The binder covers a surface of the target made up of an exposed run of β-strand, the loops on either side and a short piece of helix. The target is a thioesterase domain-containing protein from unclassified Betaproteobacteria, and the sequence may represent one domain of it. The binder is a 71-residue minibinder. All structures and binding effects described here are computed, and none has been measured.

Target sequence: MNCGGRAEIAFSTTIRVYFQDTDAGEVVYHGAYLNFFERARTEWLRHLGFEQPQLMRRFGVMFIVRSLEVKYMRPARLDDLVDVSVEVSRMGRAQVTLAQEVRNKNESLVRANVNLACVSTGEFRPQPLPEEIGAAFSGTAGTTTNKRNAKQ

Starting binder: HDFVAEVLRRYPGYGVIVRPNAYSNPIFDRMVDKLDGGDDEEDDEDARNYDPLDYNPSVEIEVFPNPEALQ

A model of the two together, with the target as the first chain:
């Protein structure tokens, strides 16, 4: 039987808010959060074993942002140390939706839903996720029954 | 200078939702949907008519009450 319901810690990376991210040293510009989200996605892919130049060389694919929704609830401020998370919320054969969040300690500041489409590098045509990548996105440890069947 | 930043700074009881539609290409969307449904046909009408430059970017912006942020 599945061990469903076990909580998992979503991937996150820590970013220091710099003066350049802010409007005159006060609150962060809305566009800077998009950069924080993109950097977190890059580090998430790296954590899974997929550096972006390698994706293009090994698989002939890249990801493009197909759609994006950002909910700005509270501002980050100069010199904040924020955590930016990445979690797979939905998968298709040729796309993935990521839920991302900027937190300052226990306070949720900004949330995003990011839909990425997998495309060929040369023609930008939609194509299925390479099997290795799809497995990594869906089979991240501890989210399925695989943990119960593991052989040490 | 930044509308979202100004709302959050000056009006903390409000938040903003932004939806950039950076790549709105109907043929692309149909091709993605077909792949998700298991149809790998590479030589269909959409594949032949697809133009990656045929898109219309847009953005939607919505301000919403956020009283929880006042605490």
């Amino acid at each position: 039987m599945n061990c469903g319901g076990r909580a998992e810690i979503a991937f996150s990376t820590t970013i220091r808010v710099y003066f350049q991210d802010t409007d005159a040293g006060e609150v962060v510009y809305h566009g800077a959060y998009l950069n924080f989200f993109e950097r977190a996605r890059t580090e998430w892919l790296r954590h899974l074993g997929f550096e972006q130049p390698q994706l293009m060389r090994r698989f002939g694919v890249m990801f493009i942002v197909r759609s994006l929704e950002v909910k700005y609830m509270r501002p980050a401020r100069l010199d904040d140390l924020v955590d930016v998370s990445v979690e797979v919320s939905r998968m298709g054969r040729a796309q993935v939706t990521l839920a991302q969040e900027v937190r300052n300690k226990n306070e949720s500041l900004v949330r995003a839903n990011v839909n990425l489409a997998c495309v060929s590098t040369g023609e930008f045509r939609p194509q299925p996720l390479p099997e290795e990548i799809g497995a990594a996105f869906s089979g991240t440890a501890g989210t399925t029954t695989n943990k119960r069947n593991a052989k040490q | 200078h930044d509308f979202v930043a100004e709302v959050l700074r000056r009006y903390p009881g409000y938040g903003v939702i932004v939806r950039p539609n950076a790549y709105s290409n109907p043929i692309f969307d149909r091709m993605v949907d077909k792949l998700d449904g298991g149809d790998d046909e590479e030589d269909d009408e959409d594949a032949r008519n697809y133009d990656p430059l045929d898109y219309n970017p847009s953005v939607e912006i919505e301000v919403f009450p956020n009283p929880e942020a006042l605490q």

Each step makes a mutation in the binder and compares the result with the current lead, the best design up to that point.

## Step 1: S24->E

What does S24->E do in the loop before the binder's second helix? It is predicted to leave binding about the same. Neither serine nor glutamate keeps a lasting contact with the target, so the new charge has no apparent partner. The starting design remains the current lead.

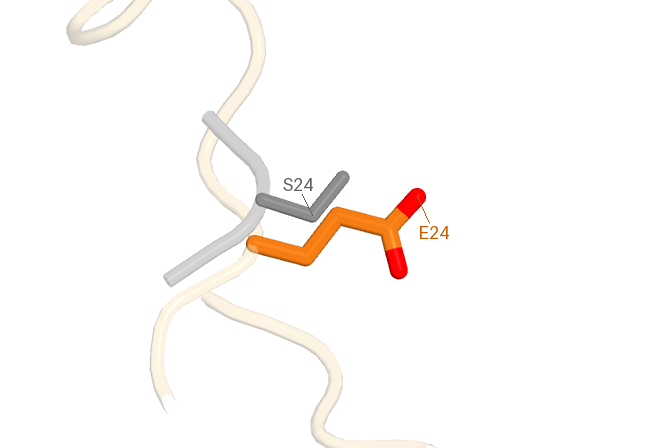
S24->E has no target residue near enough to draw; close-ups show the old side chain in gray, the new one in orange and target residues in blue. These views use one predicted model apiece and draw its polar contacts as dashes; the text counts only contacts that most of the models share.

## Step 2: R9->E

How does R9->E, a charge reversal in the first helix, affect binding? The prediction shows little change. R9 forms a salt bridge with target E26 and rests against V27. Glutamate keeps the V27 contact but brings a like charge close to E26, while binder L8 picks up target M73. The salt bridge seems to contribute little. R9 stays.

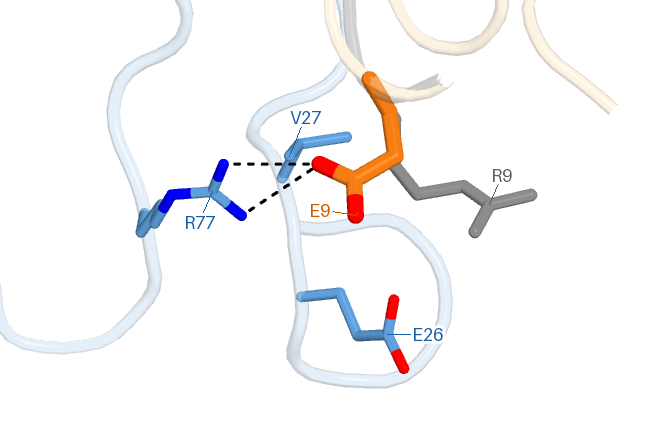
R9->E with target residues E26, V27 and R77.

## Step 3: N66->V

What follows from N66->V in the binder's C-terminal loop? Predicted binding holds roughly steady. Asparagine hydrogen-bonds to the backbone of target M73, whereas valine makes a nonpolar contact with that residue. Binder E68 and A69 let go of target R74, and binder L8 gains M73 and R74. These exchanges may cancel out, and the mutation is not kept.

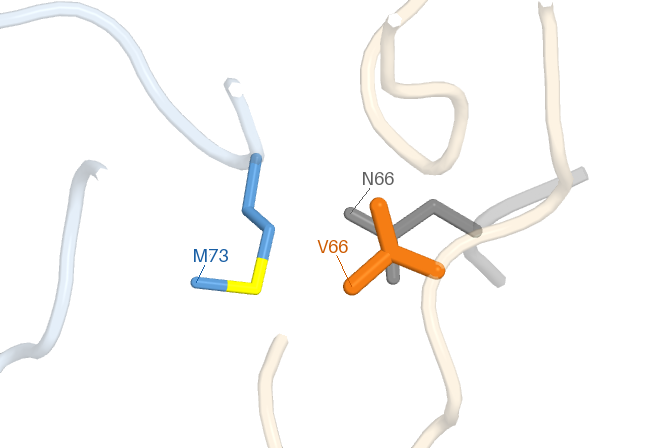
N66->V beside target M73.

## Step 4: D40->R

What happens with D40->R, in the loop after the second helix? No appreciable change in binding is predicted. D40 forms a salt bridge with target R93, but arginine finds no regular partner, and the backbone hydrogen bond from binder L35 to R93 also goes. These polar links appear dispensable, perhaps because water competes for them. The current lead is unchanged.

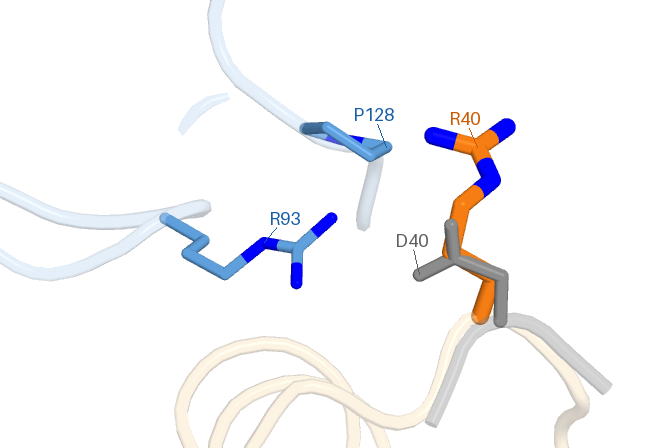
D40->R with target R93 and P128.

## Step 5: V32->E

How does the design respond to V32->E in the second helix? The mutation is predicted to weaken binding. Valine nestles against target R66, Q95 and P126, while glutamate only grazes Q95. Binder F28 also loses V119 and P126, and binder Y23 loses I64. Despite the nearby arginine, this spot seems to need compact nonpolar packing more than a negative charge. V32 stays.

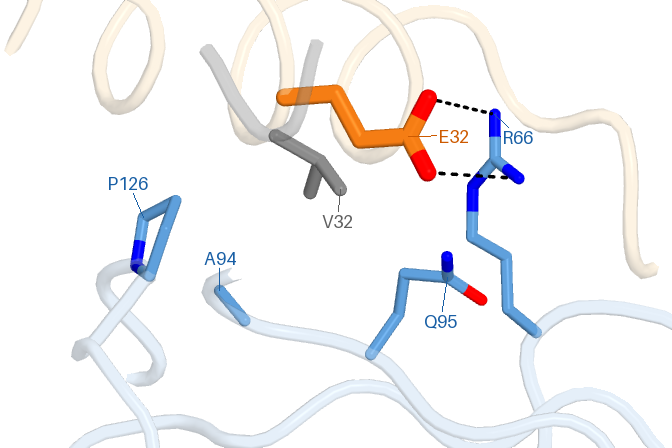
V32->E among target R66, A94, Q95 and P126.

## Step 6: D40->E

What is the effect of D40->E, which lengthens the side chain and keeps its charge? Binding is predicted to be much as before. The salt bridge with target R93 fades to a glancing contact, and binder L35 again loses its hydrogen bond to R93. As in step 4, that pairing looks optional. D40 is retained.

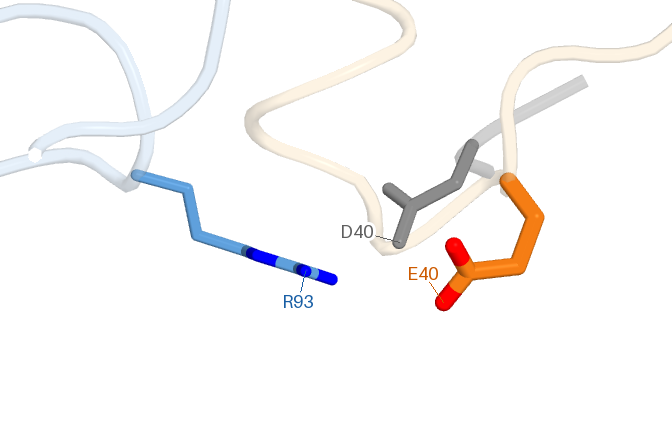
D40->E next to target R93.

## Step 7: A47->L

What does A47->L do in the third helix? It is predicted to strengthen binding. Alanine reaches target R125 through a backbone hydrogen bond, whereas leucine lies against R125, whose long hydrocarbon stem can suit a nonpolar neighbor.

Further away, binder P20 gains backbone pairing with target L68, as do binder A22 and Y23 with target R66, while the salt bridge from binder D33 to R66 is lost. The benefit may come from the extended strand pairing as much as from leucine itself. This design becomes the current lead.

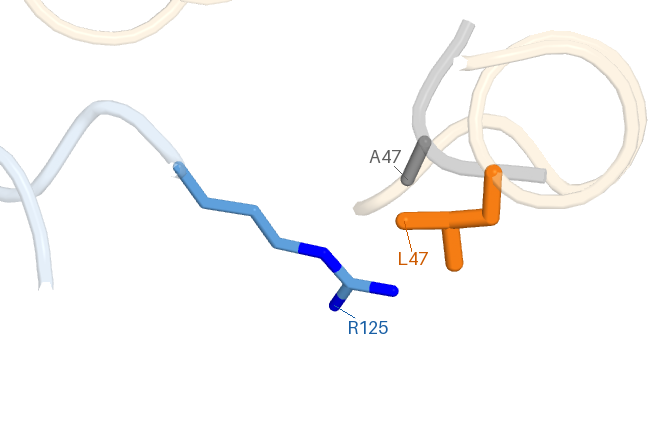
A47->L beside target R125.

## Step 8: F28->M

How does F28->M in the second helix fare? Weaker binding is predicted. The phenylalanine ring spans target I64, R66, A117, V119 and P126, but methionine reaches only I64 and P126. Binder P20 and A22 lose their backbone pairing, and binder Y23 leaves I64. A slim, flexible chain probably cannot fill this patch as a broad ring does. F28 stays.

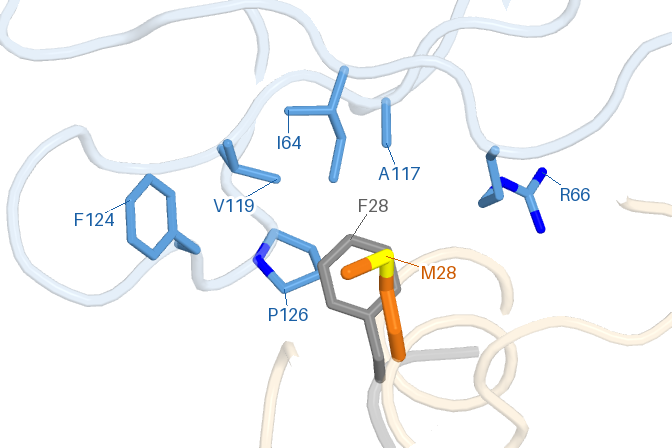
F28->M with target I64, R66, A117, V119, F124 and P126.

## Step 9: R48->E

What comes of R48->E in the third helix? This mutation is predicted to weaken binding. Neither residue stays in touch with the target. The salt bridge between binder D40 and target R93 disappears, but steps 4 and 6 lose it at no clear cost, so the contacts do not explain the result. One possibility is that arginine steadies this very acidic part of the binder. R48 is kept.

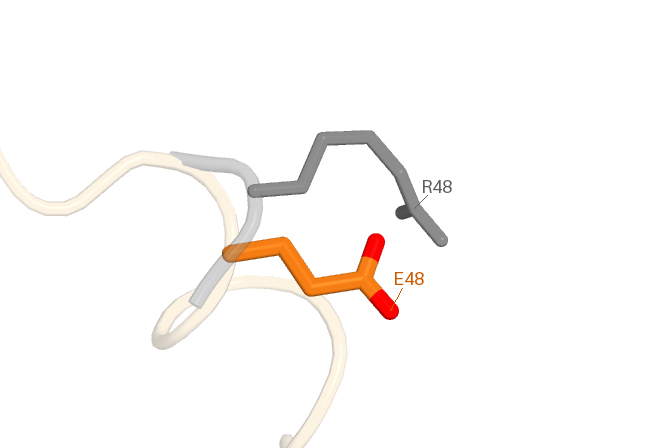
R48->E, with no target residue close enough to be shown.

## Step 10: L35->A

What does L35->A do in the second helix? Binding is predicted to weaken. Leucine fits against target A94, P126, Q127 and P128, and its backbone hydrogen-bonds to R93. Alanine retains only P126 and Q127, and the strand pairing of binder P20, A22 and Y23 is lost. New contacts from binder M31 to target R125 and binder D33 to target R66 do not compensate. Leucine's reach may help seat the helix, and it stays.

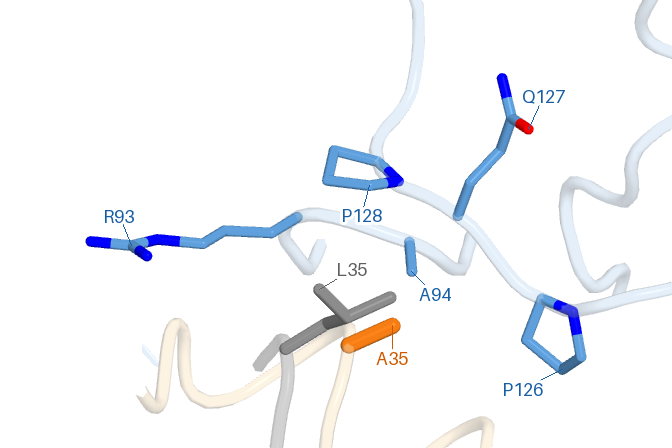
L35->A with target R93, A94, P126, Q127 and P128.

## Step 11: V18->I

How does V18->I in the binder's first strand turn out? It makes little difference to predicted binding. Both residues pair through their backbone with target V70 and touch Y72, and isoleucine also reaches H30. Both are β-branched and well suited to strands, which may make them interchangeable here. The current lead keeps valine.

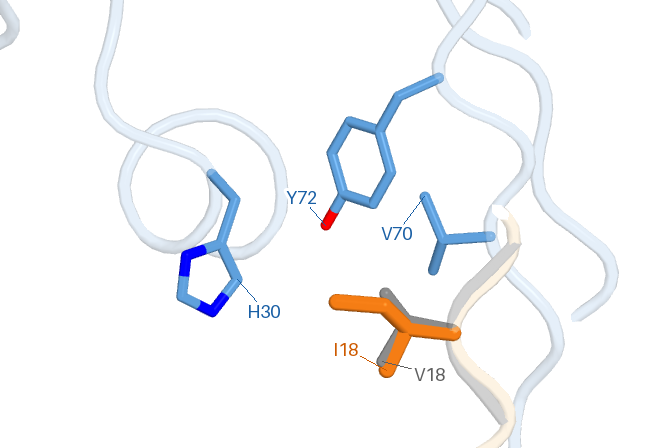
V18->I with target H30, V70 and Y72.

## Step 12: G38->Y

What results from G38->Y in the loop after the second helix? The change is predicted to weaken binding. Glycine brushes target R93, while tyrosine settles on no target residue. Binder L35 and D40 lose their bonds to R93, and binder D36 no longer nestles against Q95. Glycine can adopt backbone angles that other residues find costly, so tyrosine may distort the loop. G38 remains.

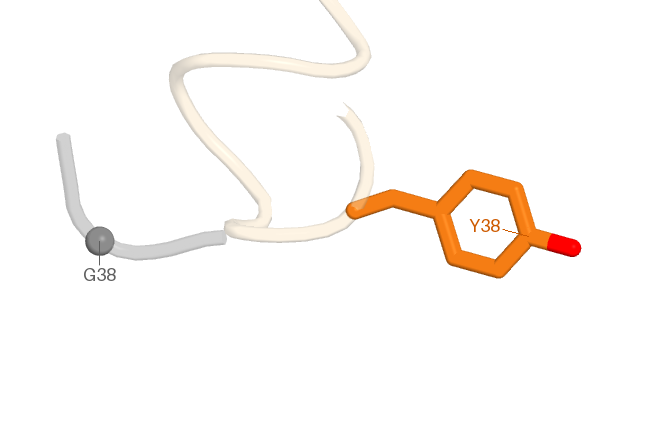
G38->Y, with the old binder overlaid on the new pose and no target residue near enough to draw.

## Step 13: L35->V

What about L35->V in the second helix? Valine is predicted to weaken binding. It keeps all of leucine's target partners, yet the wider changes match those with alanine: binder P20, A22 and Y23 lose their strand pairing, while binder M31 and D33 gain contacts. A shorter side chain may shift how the helix sits, to the detriment of the neighboring strand. L35 is retained.

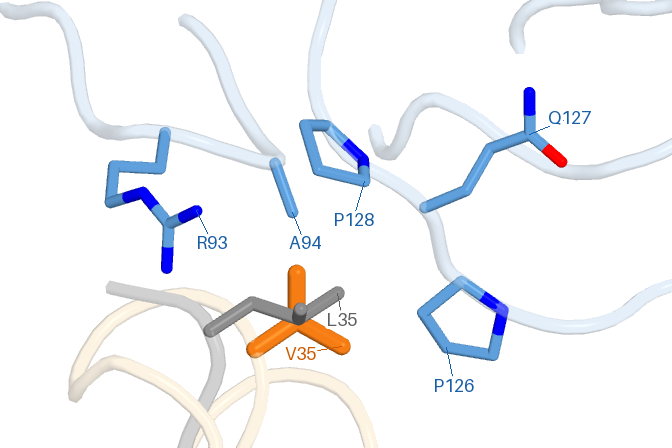
L35->V among target R93, A94, P126, Q127 and P128.

## Step 14: R9->H

How does R9->H in the first helix compare? Predicted binding is essentially unchanged. Histidine replaces the salt bridge to target E26 with a hydrogen bond and still touches V27. Together with step 2, this suggests that charge matters little here. The current lead stands.

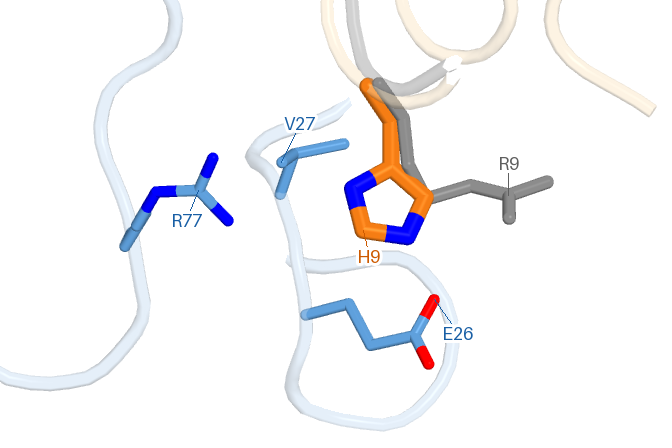
R9->H with target E26, V27 and R77.

## Step 15: P20->E

What does P20->E do in the first strand? Stronger binding is predicted. Both residues touch target L68 and pair with its backbone, and the only addition is a contact between binder A22 and target V65. Glutamate forms no salt bridge. Proline's ring restricts the backbone and leaves it without an amide hydrogen, so removing it may let the strand lie more comfortably. This design, carrying A47->L/P20->E, becomes the current lead.

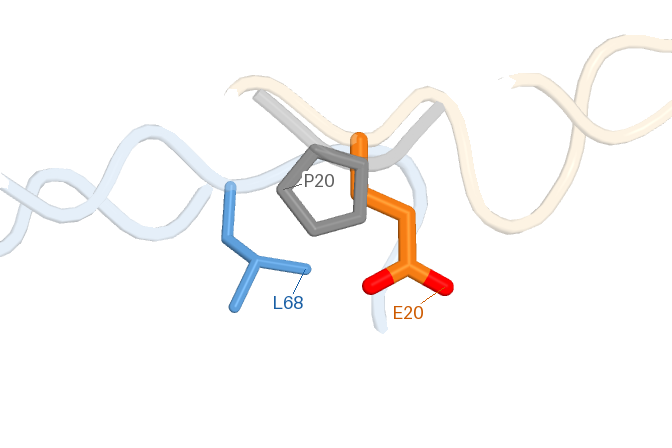
P20->E beside target L68.

## Step 16: L47->I

What is the outcome of L47->I in the third helix? The two are predicted to bind about equally well. In the current lead, leucine now only skims target R125, and isoleucine does the same. This suggests that a precise fit against R125 is not the source of the gain in step 7. L47 stays.

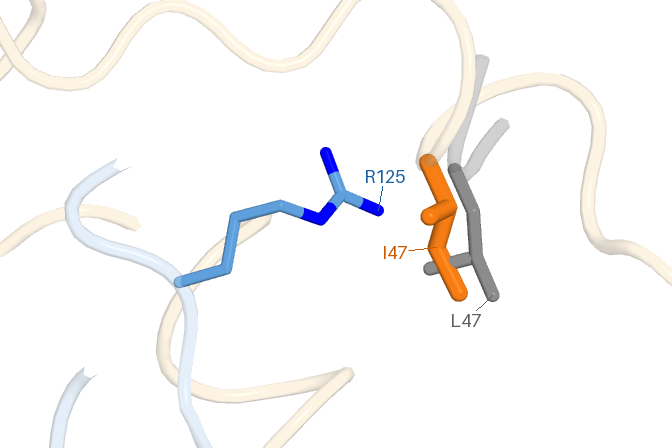
L47->I next to target R125.

## Step 17: R19->T

How does R19->T in the first strand play out? The predicted effect on binding is negligible. Arginine lies along target E69 and forms a salt bridge with it, while threonine makes only faint contact with L68 and E69. Binder A22 loses target V65, and hydrogen bonds from binder L35 to R93 and binder D36 to A94 lapse. Threonine's preference for strands may offset these losses. The mutation is not adopted.

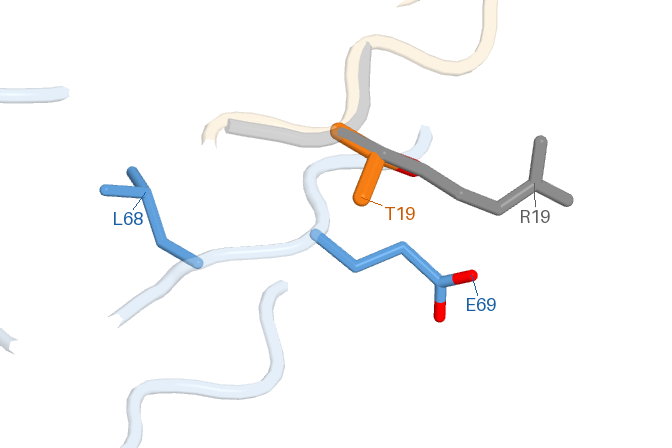
R19->T with target L68 and E69.

## Step 18: Q71->E

What does Q71->E do at the binder's C-terminus? It leaves predicted binding about where it is. Glutamine lightly touches target R74 and E107, and glutamate only R74, without forming a salt bridge. A chain end may be too mobile to hold such a pairing. Q71 stays.

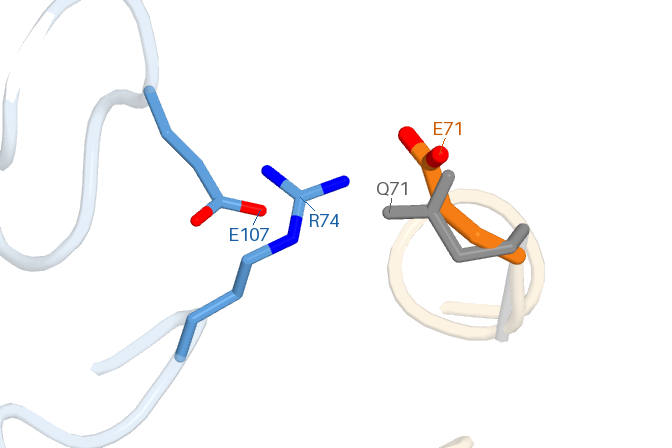
Q71->E with target R74 and E107.

## What the predictions favor

The best design overall is the one from step 15, with A47->L/P20->E. It is predicted to bind far more strongly than the starting design, and its interface is modelled with confidence.

Final binder: HDFVAEVLRRYPGYGVIVRENAYSNPIFDRMVDKLDGGDDEEDDEDLRNYDPLDYNPSVEIEVFPNPEALQ

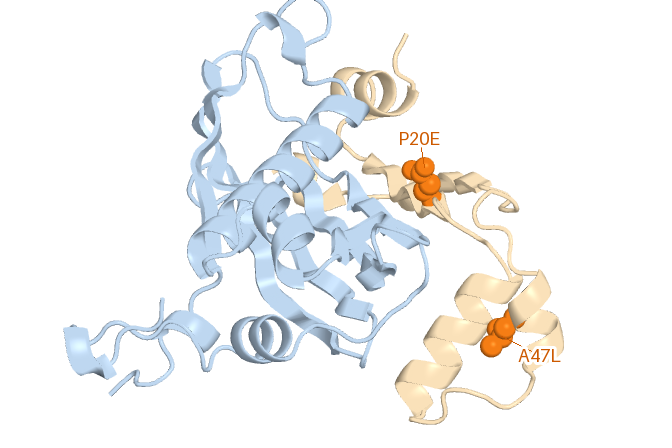
The final complex, with the target in pale blue, the binder in pale orange and the side chains that differ from the start as orange spheres.

The predictions favor a binder that pairs its backbone along the target's exposed strand. Binder V16, V18 and E20 pair with target Y72, V70 and L68, and binder A22 and Y23 continue along target R66. Valine or isoleucine serves at position 18, and glutamate is preferred to proline at 20.

They also favor well-fitted nonpolar side chains on the second helix: an aromatic ring at 28 over target I64, A117 and V119, a compact valine at 32 near P126, and a full-length leucine at 35 against A94 and P126 to P128. In the third helix, position 47 does better with leucine than alanine, and isoleucine serves as well as leucine.

The salt bridges from binder positions 9, 19 and 40 can each be given up with little predicted cost. Other contacts, such as those of binder D2, V4 and L8 around target H30 and Y72, persist but are not tested by mutation. The changes to avoid are methionine at 28, a negative charge at 32, a shorter side chain at 35, a bulky replacement for G38 and a charge reversal at R48, even though those last two positions have little or no contact with the target.